# Mutating a minibinder against a Citrus S-protein homolog

Target, an S-protein homolog from Citrus (possibly one domain of it): MMKHLATAMLILIIKLETSSAELPDIFTRIVNIKNDLGGGIHLTTHCQSADDDLGVRDLSNGQFTEWKFRVTLIGKTLYWCSMKWNDIVRASFDVYDDDKFWCLYCYYSVRQDGVYLHNLEKDTWEMFHPWK

Starting minibinder, 83 residues: QPVRFLTPKAIFLAKRRARRAAKRRGATLVLAFFEEEDGYQYLNRVLRRPGRSPLFFRAYQDDDDEVEFDEELDSDLGRALLQ

Backbone model:
Amino acid sequence: MMKHLATAMLILIIKLETSSAELPDIFTRIVNIKNDLGGGIHLTTHCQSADDDLGVRDLSNGQFTEWKFRVTLIGKTLYWCSMKWNDIVRASFDVYDDDKFWCLYCYYSVRQDGVYLHNLEKDTWEMFHPWK
Amino acid sequence: QPVRFLTPKAIFLAKRRARRAAKRRGATLVLAFFEEEDGYQYLNRVLRRPGRSPLFFRAYQDDDDEVEFDEELDSDLGRALLQ
């Protein structure tokens, strides 16, 4: 039992070390939030996690804010954003939660009827968060 | 022969299922590691329960790209790994 366990763990550790330079990066995630409101309307975002405050961003039409982060095998990664336009805070919601929904490249289109998330597999935009 | 690796999406699904199973069983995830055996890459997790035997969860992506999830509720391997 112990010899088999030690051998299995050693093989796994060696595999990870020898393959890490050749394995695709499976832990990096991207969130991108684009102002698609039109009409010259500016989008104000404030995005953060428990450990990382990305600050307030002011986006003109067609501009975006984007950041990269890494997820882990054990922990939970959560980012949330508040969004304001026309001087009204429209919503605050999770833009990444590795427990609730899947995205690798989490591309959001902020529109006047809600926030859309890109479905990479279908190449479609799907309503993610309606304003109400 | 090529190993069938877990995709990032498969890892996400396996993590979520393990977290939810751990919550149902009052367990805490304490170890996670990959293992390659018999043509598959496995994601192995060890979970601790206060005053009870540890749990061992294993996930892999099968030939139909479905994530398979196996739970060992009284794990000799889990005990060895936590010692």

The site consists mostly of target loops. Ile26, Phe27, Leu73, Ile74, Phe101 and Trp102 offer nonpolar surface, the backbone from Thr72 to Gly75 offers hydrogen bonds, and Asp98, Asp99 and Glu121 supply negative charge. The binder meets these with its first helix (Pro8, Lys9, Ile11, Phe12, Lys15, Arg16, Arg19 and Arg20) and its first two strands (Leu29, Ala32, Phe34 and Leu43).

All structures and binding effects described here are computed, not measured. Each variant is built on and compared with the best design so far, called the template.

## Variant 1: F5R

F5R is expected to strengthen the complex with the target. Position 5 lies in a binder loop, where neither phenylalanine nor arginine makes lasting contact with the target, so the contacts do not explain the gain. Arg5 is carried forward.

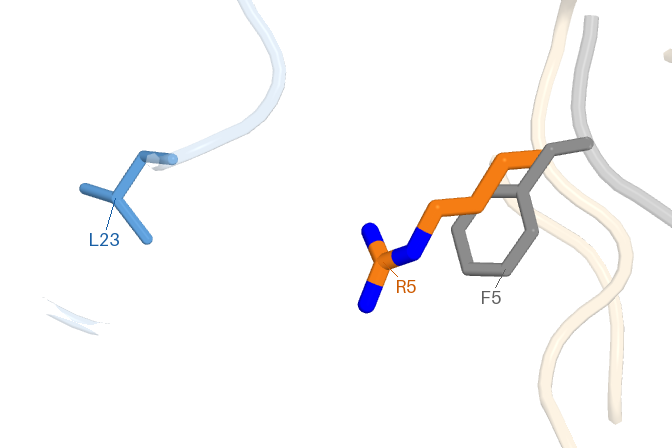
F5R near target Leu23, with the old side chain in gray, the new one in orange and the target in blue. Each close-up shows one of several predicted models, with close polar atoms joined by dashes; some don't hold up in repeat predictions, and the text doesn't count them.

## Variant 2: K15R

With K15R, predicted affinity falls far below the template's. Lys15, in the binder's first helix, hydrogen-bonds to the backbone of target Thr72 and Gly75, rests against Leu73 and forms a salt bridge with Asp98. The arginine variant cannot be placed reliably on the target. Since the charge is preserved, a likely inference is that the longer side chain and broad guanidinium group fit poorly where lysine's compact amine sits. Lys15 stays.

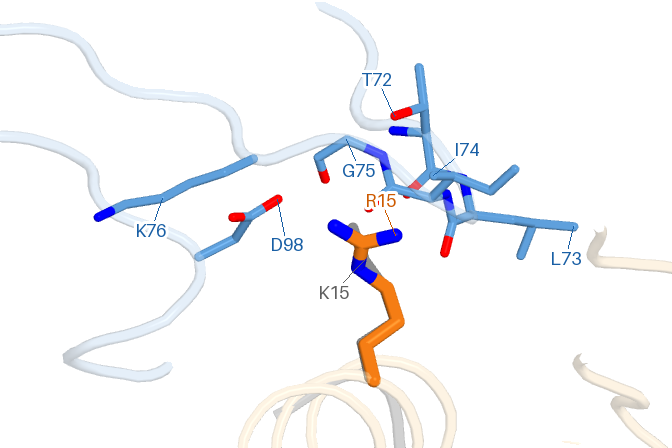
K15R laid onto the template's pose, beside target Thr72 to Lys76 and Asp98.

## Variant 3: K15F

Per the model, binding after K15F moves sharply downward from the template, and again no dependable binding mode emerges. A phenyl ring can supply neither lysine's hydrogen bonds to the target loop nor a charge to pair with target Asp98. Taken with K15R, this suggests that the position needs lysine's shape as well as its polar tip. The template is unchanged.

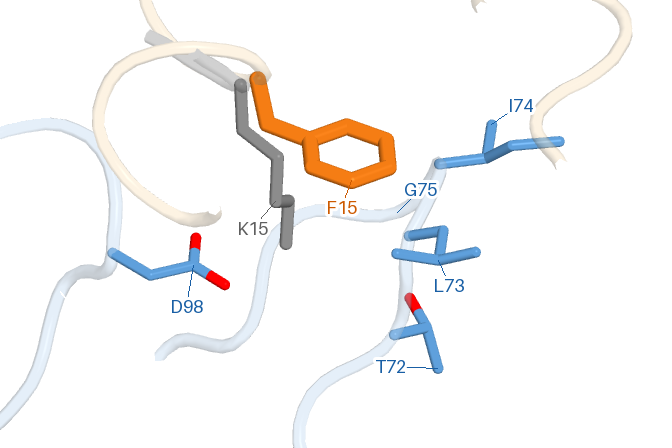
K15F laid onto the template's pose, beside target Thr72 to Gly75 and Asp98.

## Variant 4: I11Y

I11Y is expected to make the complex stronger. In the binder's first helix, Ile11 touches only target Ile26. Tyrosine also reaches Phe27, Val71 and Leu73 and hydrogen-bonds to the backbone of Thr72, so a larger ring with a polar tip plausibly suits this meeting of nonpolar surface and exposed backbone.

Elsewhere, binder Lys15 gains a hydrogen bond to target Thr72 and trades packing against Leu73 for Asp98, while binder Arg45 gains a hydrogen bond to the target's Leu73 backbone. Binder Arg19 and Leu43 lose their packing against target Asp99 and Leu73, respectively. This variant becomes the template.

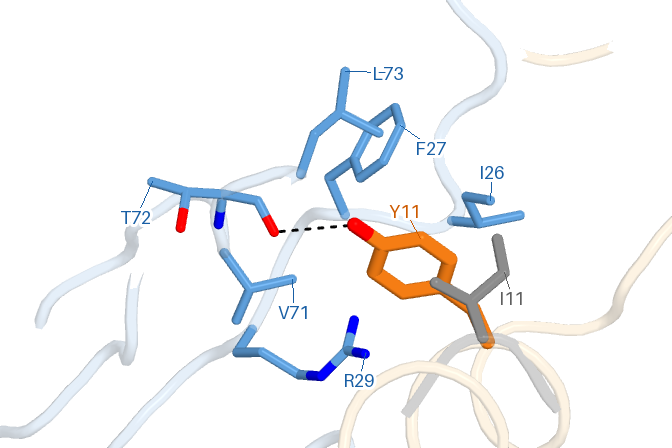
I11Y, with the old binder laid onto the new pose, among target Ile26, Phe27, Val71, Thr72 and Leu73.

## Variant 5: Y11I and R45Y

With Y11I and R45Y together, predicted affinity improves over the template. Restored Ile11 again touches only target Ile26. In the binder's second strand, Tyr45 keeps arginine's hydrogen bond to the backbone of target Leu73 and also packs against that residue. The pose shifts: binder Leu43 regains target Leu73, and binder Lys15 lies against Leu73 and Ile74, giving up its recently added Thr72 bond and Asp98 packing.

This design differs from variant 1 only by R45Y, so its advantage over that design belongs to Tyr45, probably because the ring adds nonpolar contact. Whether the reversion itself helps is untested. Both mutations are carried forward.

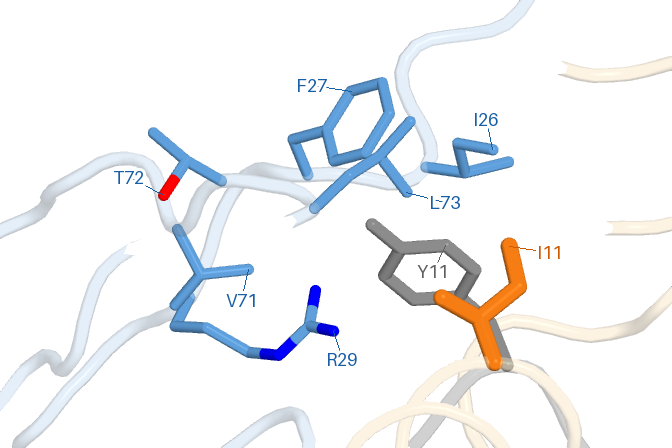
Y11I among target Ile26, Phe27, Val71, Thr72 and Leu73.

## Variant 6: P8I, T28R and L47V

Modelled binding moves upward after P8I, T28R and L47V. In the binder's first helix, Ile8 lies against target Ile26 and Trp102, as proline does. Strand positions 28 and 47 have no stable target contact before or after.

The pose shifts, and binder Phe12 leaves target Asp98 and Phe101 for Ile26, Phe27 and Val71, while binder Arg19 loses a salt bridge with Asp98. The more uniformly nonpolar setting of Phe12 may account for the gain, but no single mutation can be credited. All three enter the template.

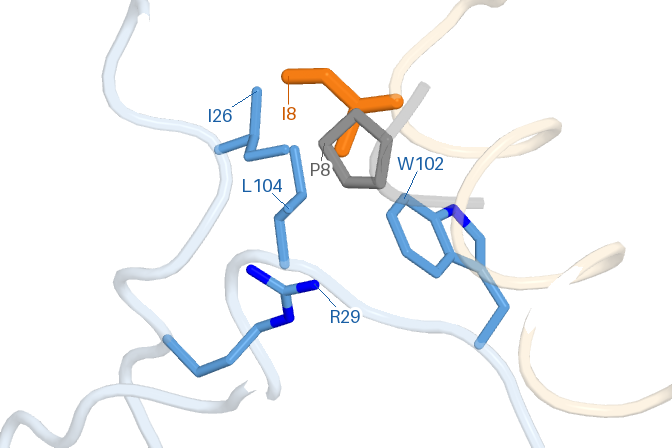
P8I beside target Ile26, Arg29, Trp102 and Leu104.

## Variant 7: R19E

R19E is expected to weaken the complex. Arg19, in the binder's first helix, hydrogen-bonds to the backbone of target Ile74, leans on Lys76 and forms a salt bridge with Asp99. Glutamate makes only a hydrogen bond to the Gly75 backbone, and its negative charge probably suits the neighbourhood of Asp99 poorly. Binder Arg20 gains a salt bridge with target Asp99 and binder Tyr45 reaches Ile74, evidently without making up the loss. Arg19 stays.

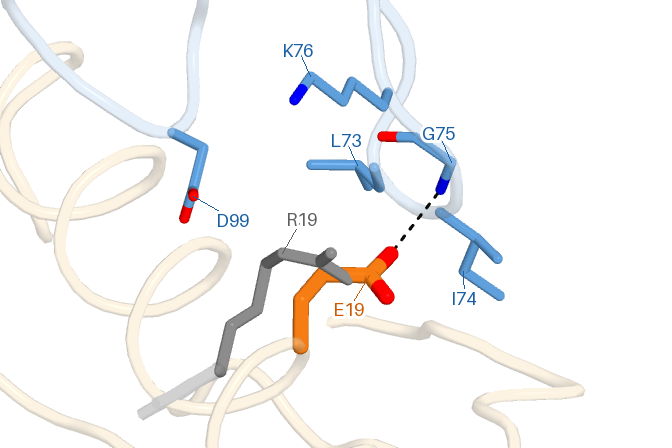
R19E beside target Leu73 to Lys76 and Asp99.

## Variant 8: E72D

With E72D, predicted affinity stays about level with the template. The mutation shortens an acidic side chain in the binder's fourth strand, and neither version engages the target. Binder Phe34 loses contact with target Leu23 at no apparent cost. The mutation is not kept.

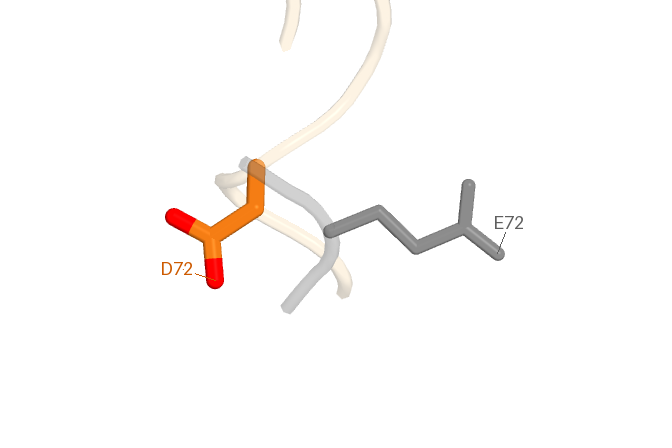
E72D, with no target residue close enough to draw.

## Variant 9: L73D

Per the model, binding after L73D moves neither up nor down to any clear degree. This is the binder's own Leu73, a loop residue distinct from target Leu73. Neither leucine nor aspartate holds a target contact here, which probably explains why so large a chemical change is tolerated. The template stands.

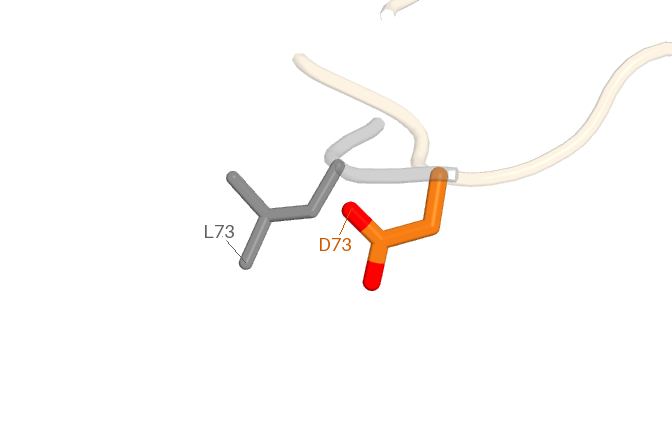
Binder mutation L73D, with no target residue near enough to show.

## Variant 10: E37D, Y60R and L73D

E37D, Y60R and L73D together are expected to leave the complex essentially unchanged. They lie in the binder's first strand, third strand and a loop, respectively, and none of the old or new side chains has a settled partner on the target. The contact between binder Phe34 and target Leu23 again lapses without evident penalty. None is carried forward.

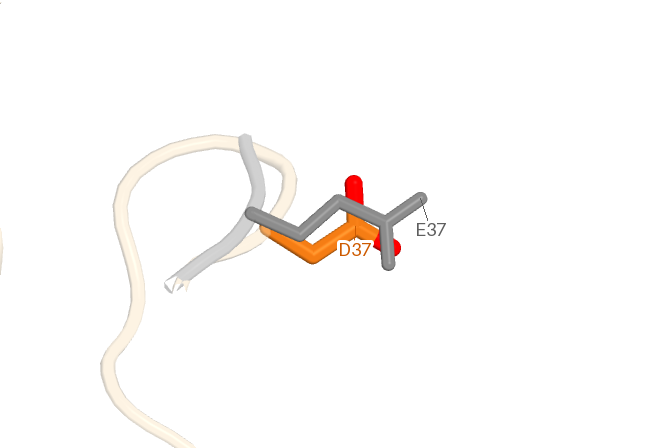
E37D, with the old binder laid onto the new pose and no target residue nearby.

## Variant 11: G78A

With G78A, the template's predicted affinity is roughly retained. Position 78, in the binder's second helix, makes no lasting target contact as either residue. Alanine generally favors a helix more than glycine does, but neither that tendency nor a new contact between binder Leu81 and target Ile11 yields a clear gain. Gly78 stays.

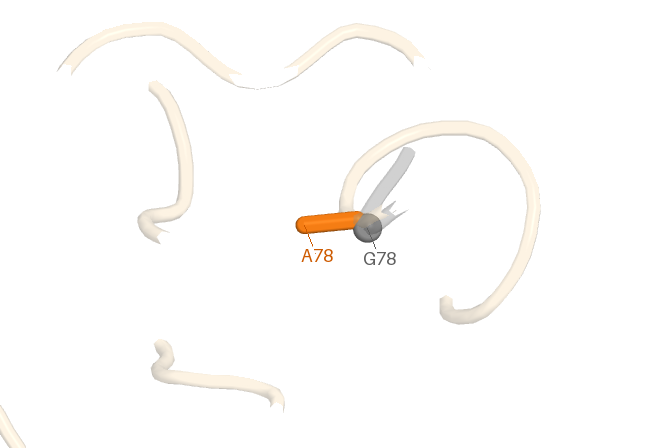
G78A, with the old binder laid onto the new pose and no target residue within drawing range.

## Variant 12: L29R, A32V and L81M

Modelled binding moves steeply downward after L29R, A32V and L81M. In the template's first strand, Leu29 rests on target Ile74, and Ala32 on Leu73 and Ile74. Binder Leu81, in the second helix, has no stable target contact.

The variant has no trustworthy pose, so its contacts cannot be read. Arginine may bring unwelcome charge to a nonpolar surface, or branched valine may crowd a space suited to alanine, but this variant cannot separate the causes. All three are discarded.

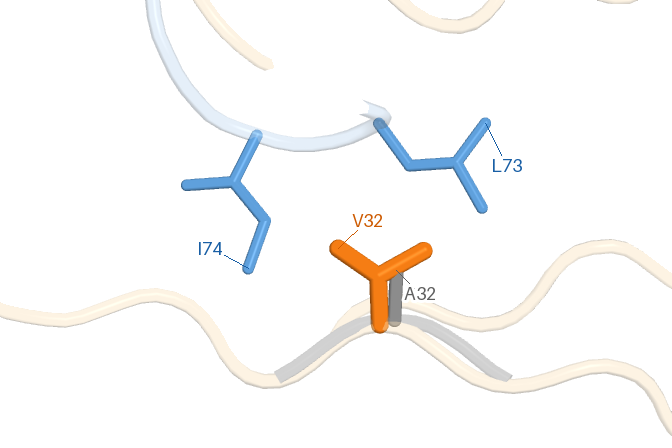
A32V laid onto the template's pose, beside target Leu73 and Ile74.

## Variant 13: Y60R

Y60R alone is expected to leave the complex about as strong as before. Neither the aromatic ring nor the charged replacement engages the target from the binder's third strand, in agreement with variant 10. The template keeps Tyr60.

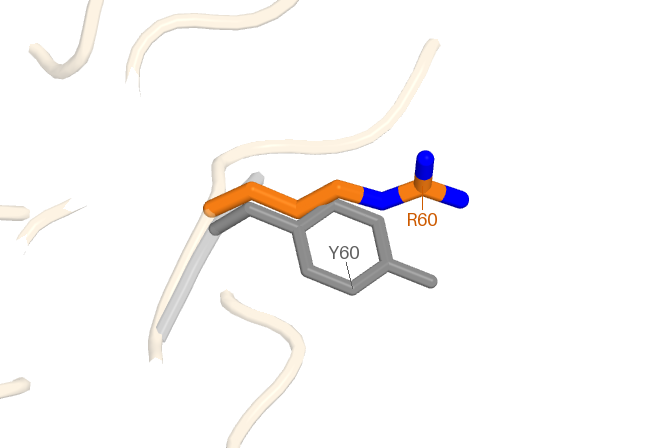
Y60R, with no target residue close enough to appear.

## Variant 14: A80Y

With A80Y, predicted affinity remains close to the template's. Ala80, in the binder's second helix, has no persistent target contact, and the much larger tyrosine only grazes target Leu5, outside the main site. So light a touch presumably buries too little surface to matter. The mutation is not kept.

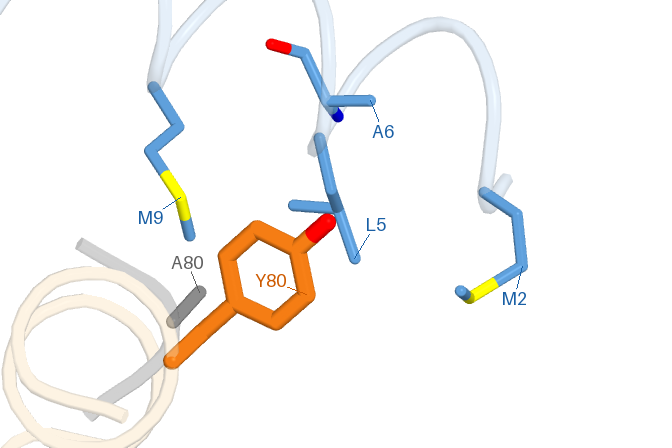
A80Y, with the old binder laid onto the new pose, near target Met2, Leu5, Ala6 and Met9.

## Variant 15: R19H

Per the model, binding after R19H moves downward from the template. At this first-helix position, histidine preserves the hydrogen bond to the backbone of target Ile74 and the packing against Lys76, but not the salt bridge with Asp99. Binder Arg16 gains a hydrogen bond to the target's Asp98 backbone, and binder Phe34 loses Leu23.

Histidine is shorter than arginine and mostly uncharged at neutral pH. Because both it and glutamate forfeit the pairing of position 19 with Asp99, that salt bridge is the likeliest source of arginine's advantage. Arg19 stays.

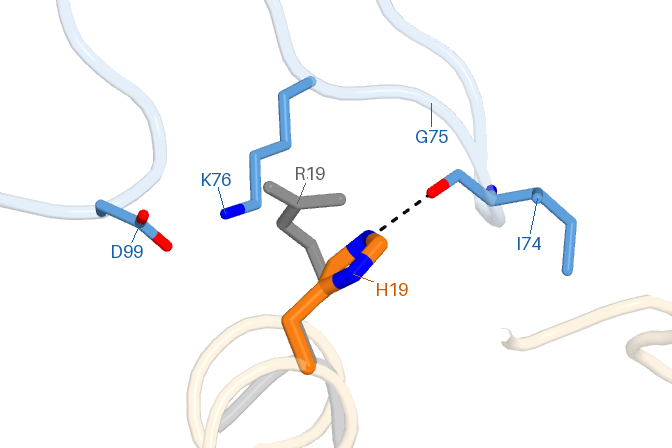
R19H beside target Ile74, Gly75, Lys76 and Asp99.

## Variant 16: L81M

L81M is expected to make little difference to the complex. One nonpolar side chain replaces another in the binder's second helix, and neither keeps hold of the target. The result suggests that the large loss in variant 12 comes from L29R, A32V or both. The template keeps Leu81.

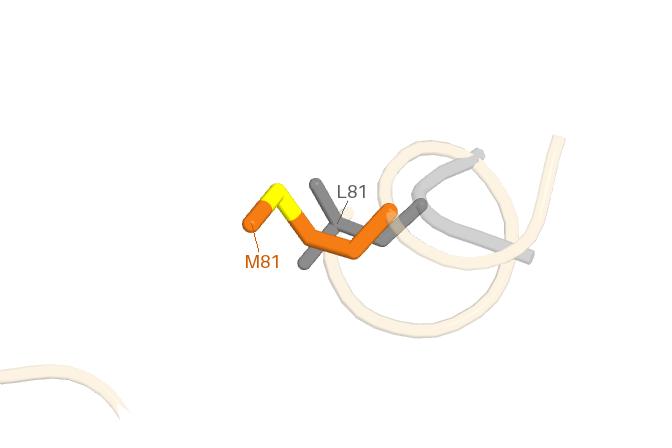
L81M, with the old binder laid onto the new pose and no target residue close by.

## Variant 17: I8F and K9E

With I8F and K9E, predicted affinity is greatly diminished versus the template. In the binder's first helix, Ile8 and Lys9 both lie against target Trp102, and Lys9 pairs with target Glu121. Phe8 keeps target Ile26 but exchanges Trp102 for Pro24, while Glu9 makes no lasting contact. Binder Ile11 and Phe34 lose target Ile26 and Leu23, respectively, and binder Arg19 gains packing against Gly75.

Reduced cover of Trp102 and a charge reversal near Glu121 are both plausible causes, though neither mutation is tested alone. Both are discarded.

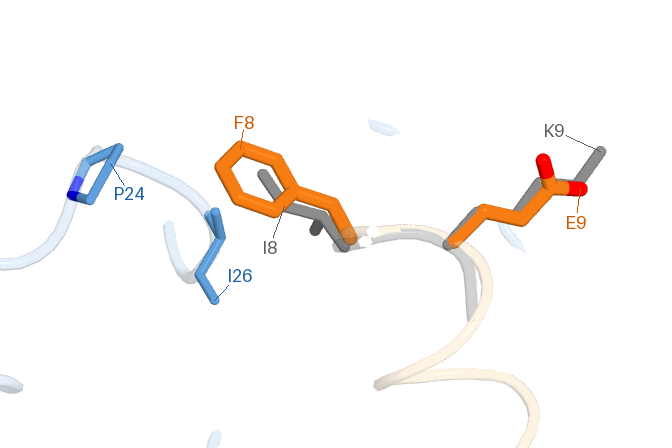
I8F and K9E, with the old binder laid onto the new pose, near target Pro24 and Ile26.

## Variant 18: L29Y

Modelled binding moves far downward after L29Y. Tyrosine in the binder's first strand still touches target Ile74, as leucine does, but the pose shifts. Binder Phe12 leaves target Ile26, Phe27 and Val71 and returns to Asp98 and Phe101, reversing its move in variant 6. The bulkier ring may therefore keep its local contact at the price of displacing the helix. Leu29 stays.

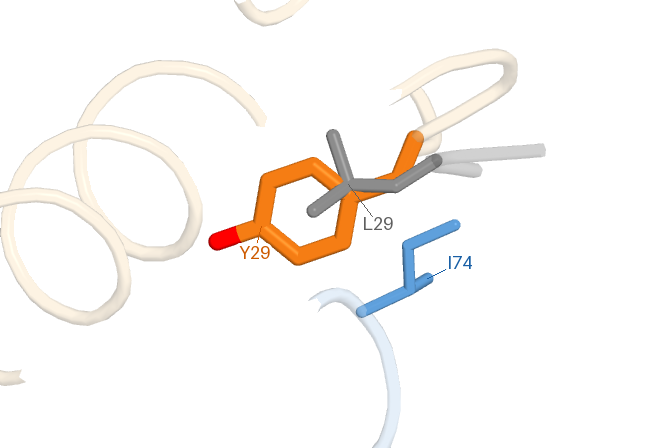
L29Y beside target Ile74.

## The final design

The best design overall is variant 6: QPVRRLTIKAIFLAKRRARRAAKRRGARLVLAFFEEEDGYQYLNYVVRRPGRSPLFFRAYQDDDDEVEFDEELDSDLGRALLQ

It carries F5R, P8I, T28R, R45Y and L47V, with position 11 back at isoleucine. It is predicted to bind far better than the starting design, and its interface is modelled with confidence.

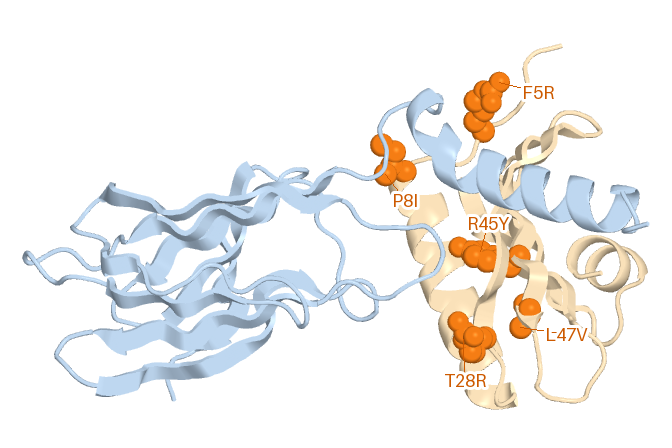
The final complex, with the target in pale blue, the binder in pale orange and the side chains that differ from the start as orange spheres.

## What this target wants from a binder

The predictions favor a helix with precisely placed positive charges. Binder position 15 calls for lysine, which links the target's Thr72 to Gly75 loop with Asp98, and position 19 for arginine, which pairs with Asp99. Binder Lys9 meets target Glu121 and Trp102, while binder Arg16 and Arg20 add contacts with Asp99.

They also favor nonpolar side chains along the same helix: isoleucine at position 8 against target Ile26 and Trp102, and Phe12 among target Ile26, Phe27, Val71, Leu73 and Trp102. Isoleucine serves at position 11, where tyrosine is predicted to do better alongside Arg45 but is untested with Tyr45. On the strands, binder Leu29, Ala32 and Phe34 cover target Leu73 and Ile74, and position 45 favors tyrosine, which combines packing with a backbone hydrogen bond.

The predictions argue against arginine or phenylalanine at binder position 15, glutamate or histidine at 19, tyrosine at 29, I8F with K9E, and the combination containing L29R and A32V. The mutations tried at binder positions 37, 60, 72, 73, 78, 80 and 81 offer no clear predicted gain. Above all, the favored designs preserve the helix's charge pairs and keep Phe12 on the target's nonpolar patch.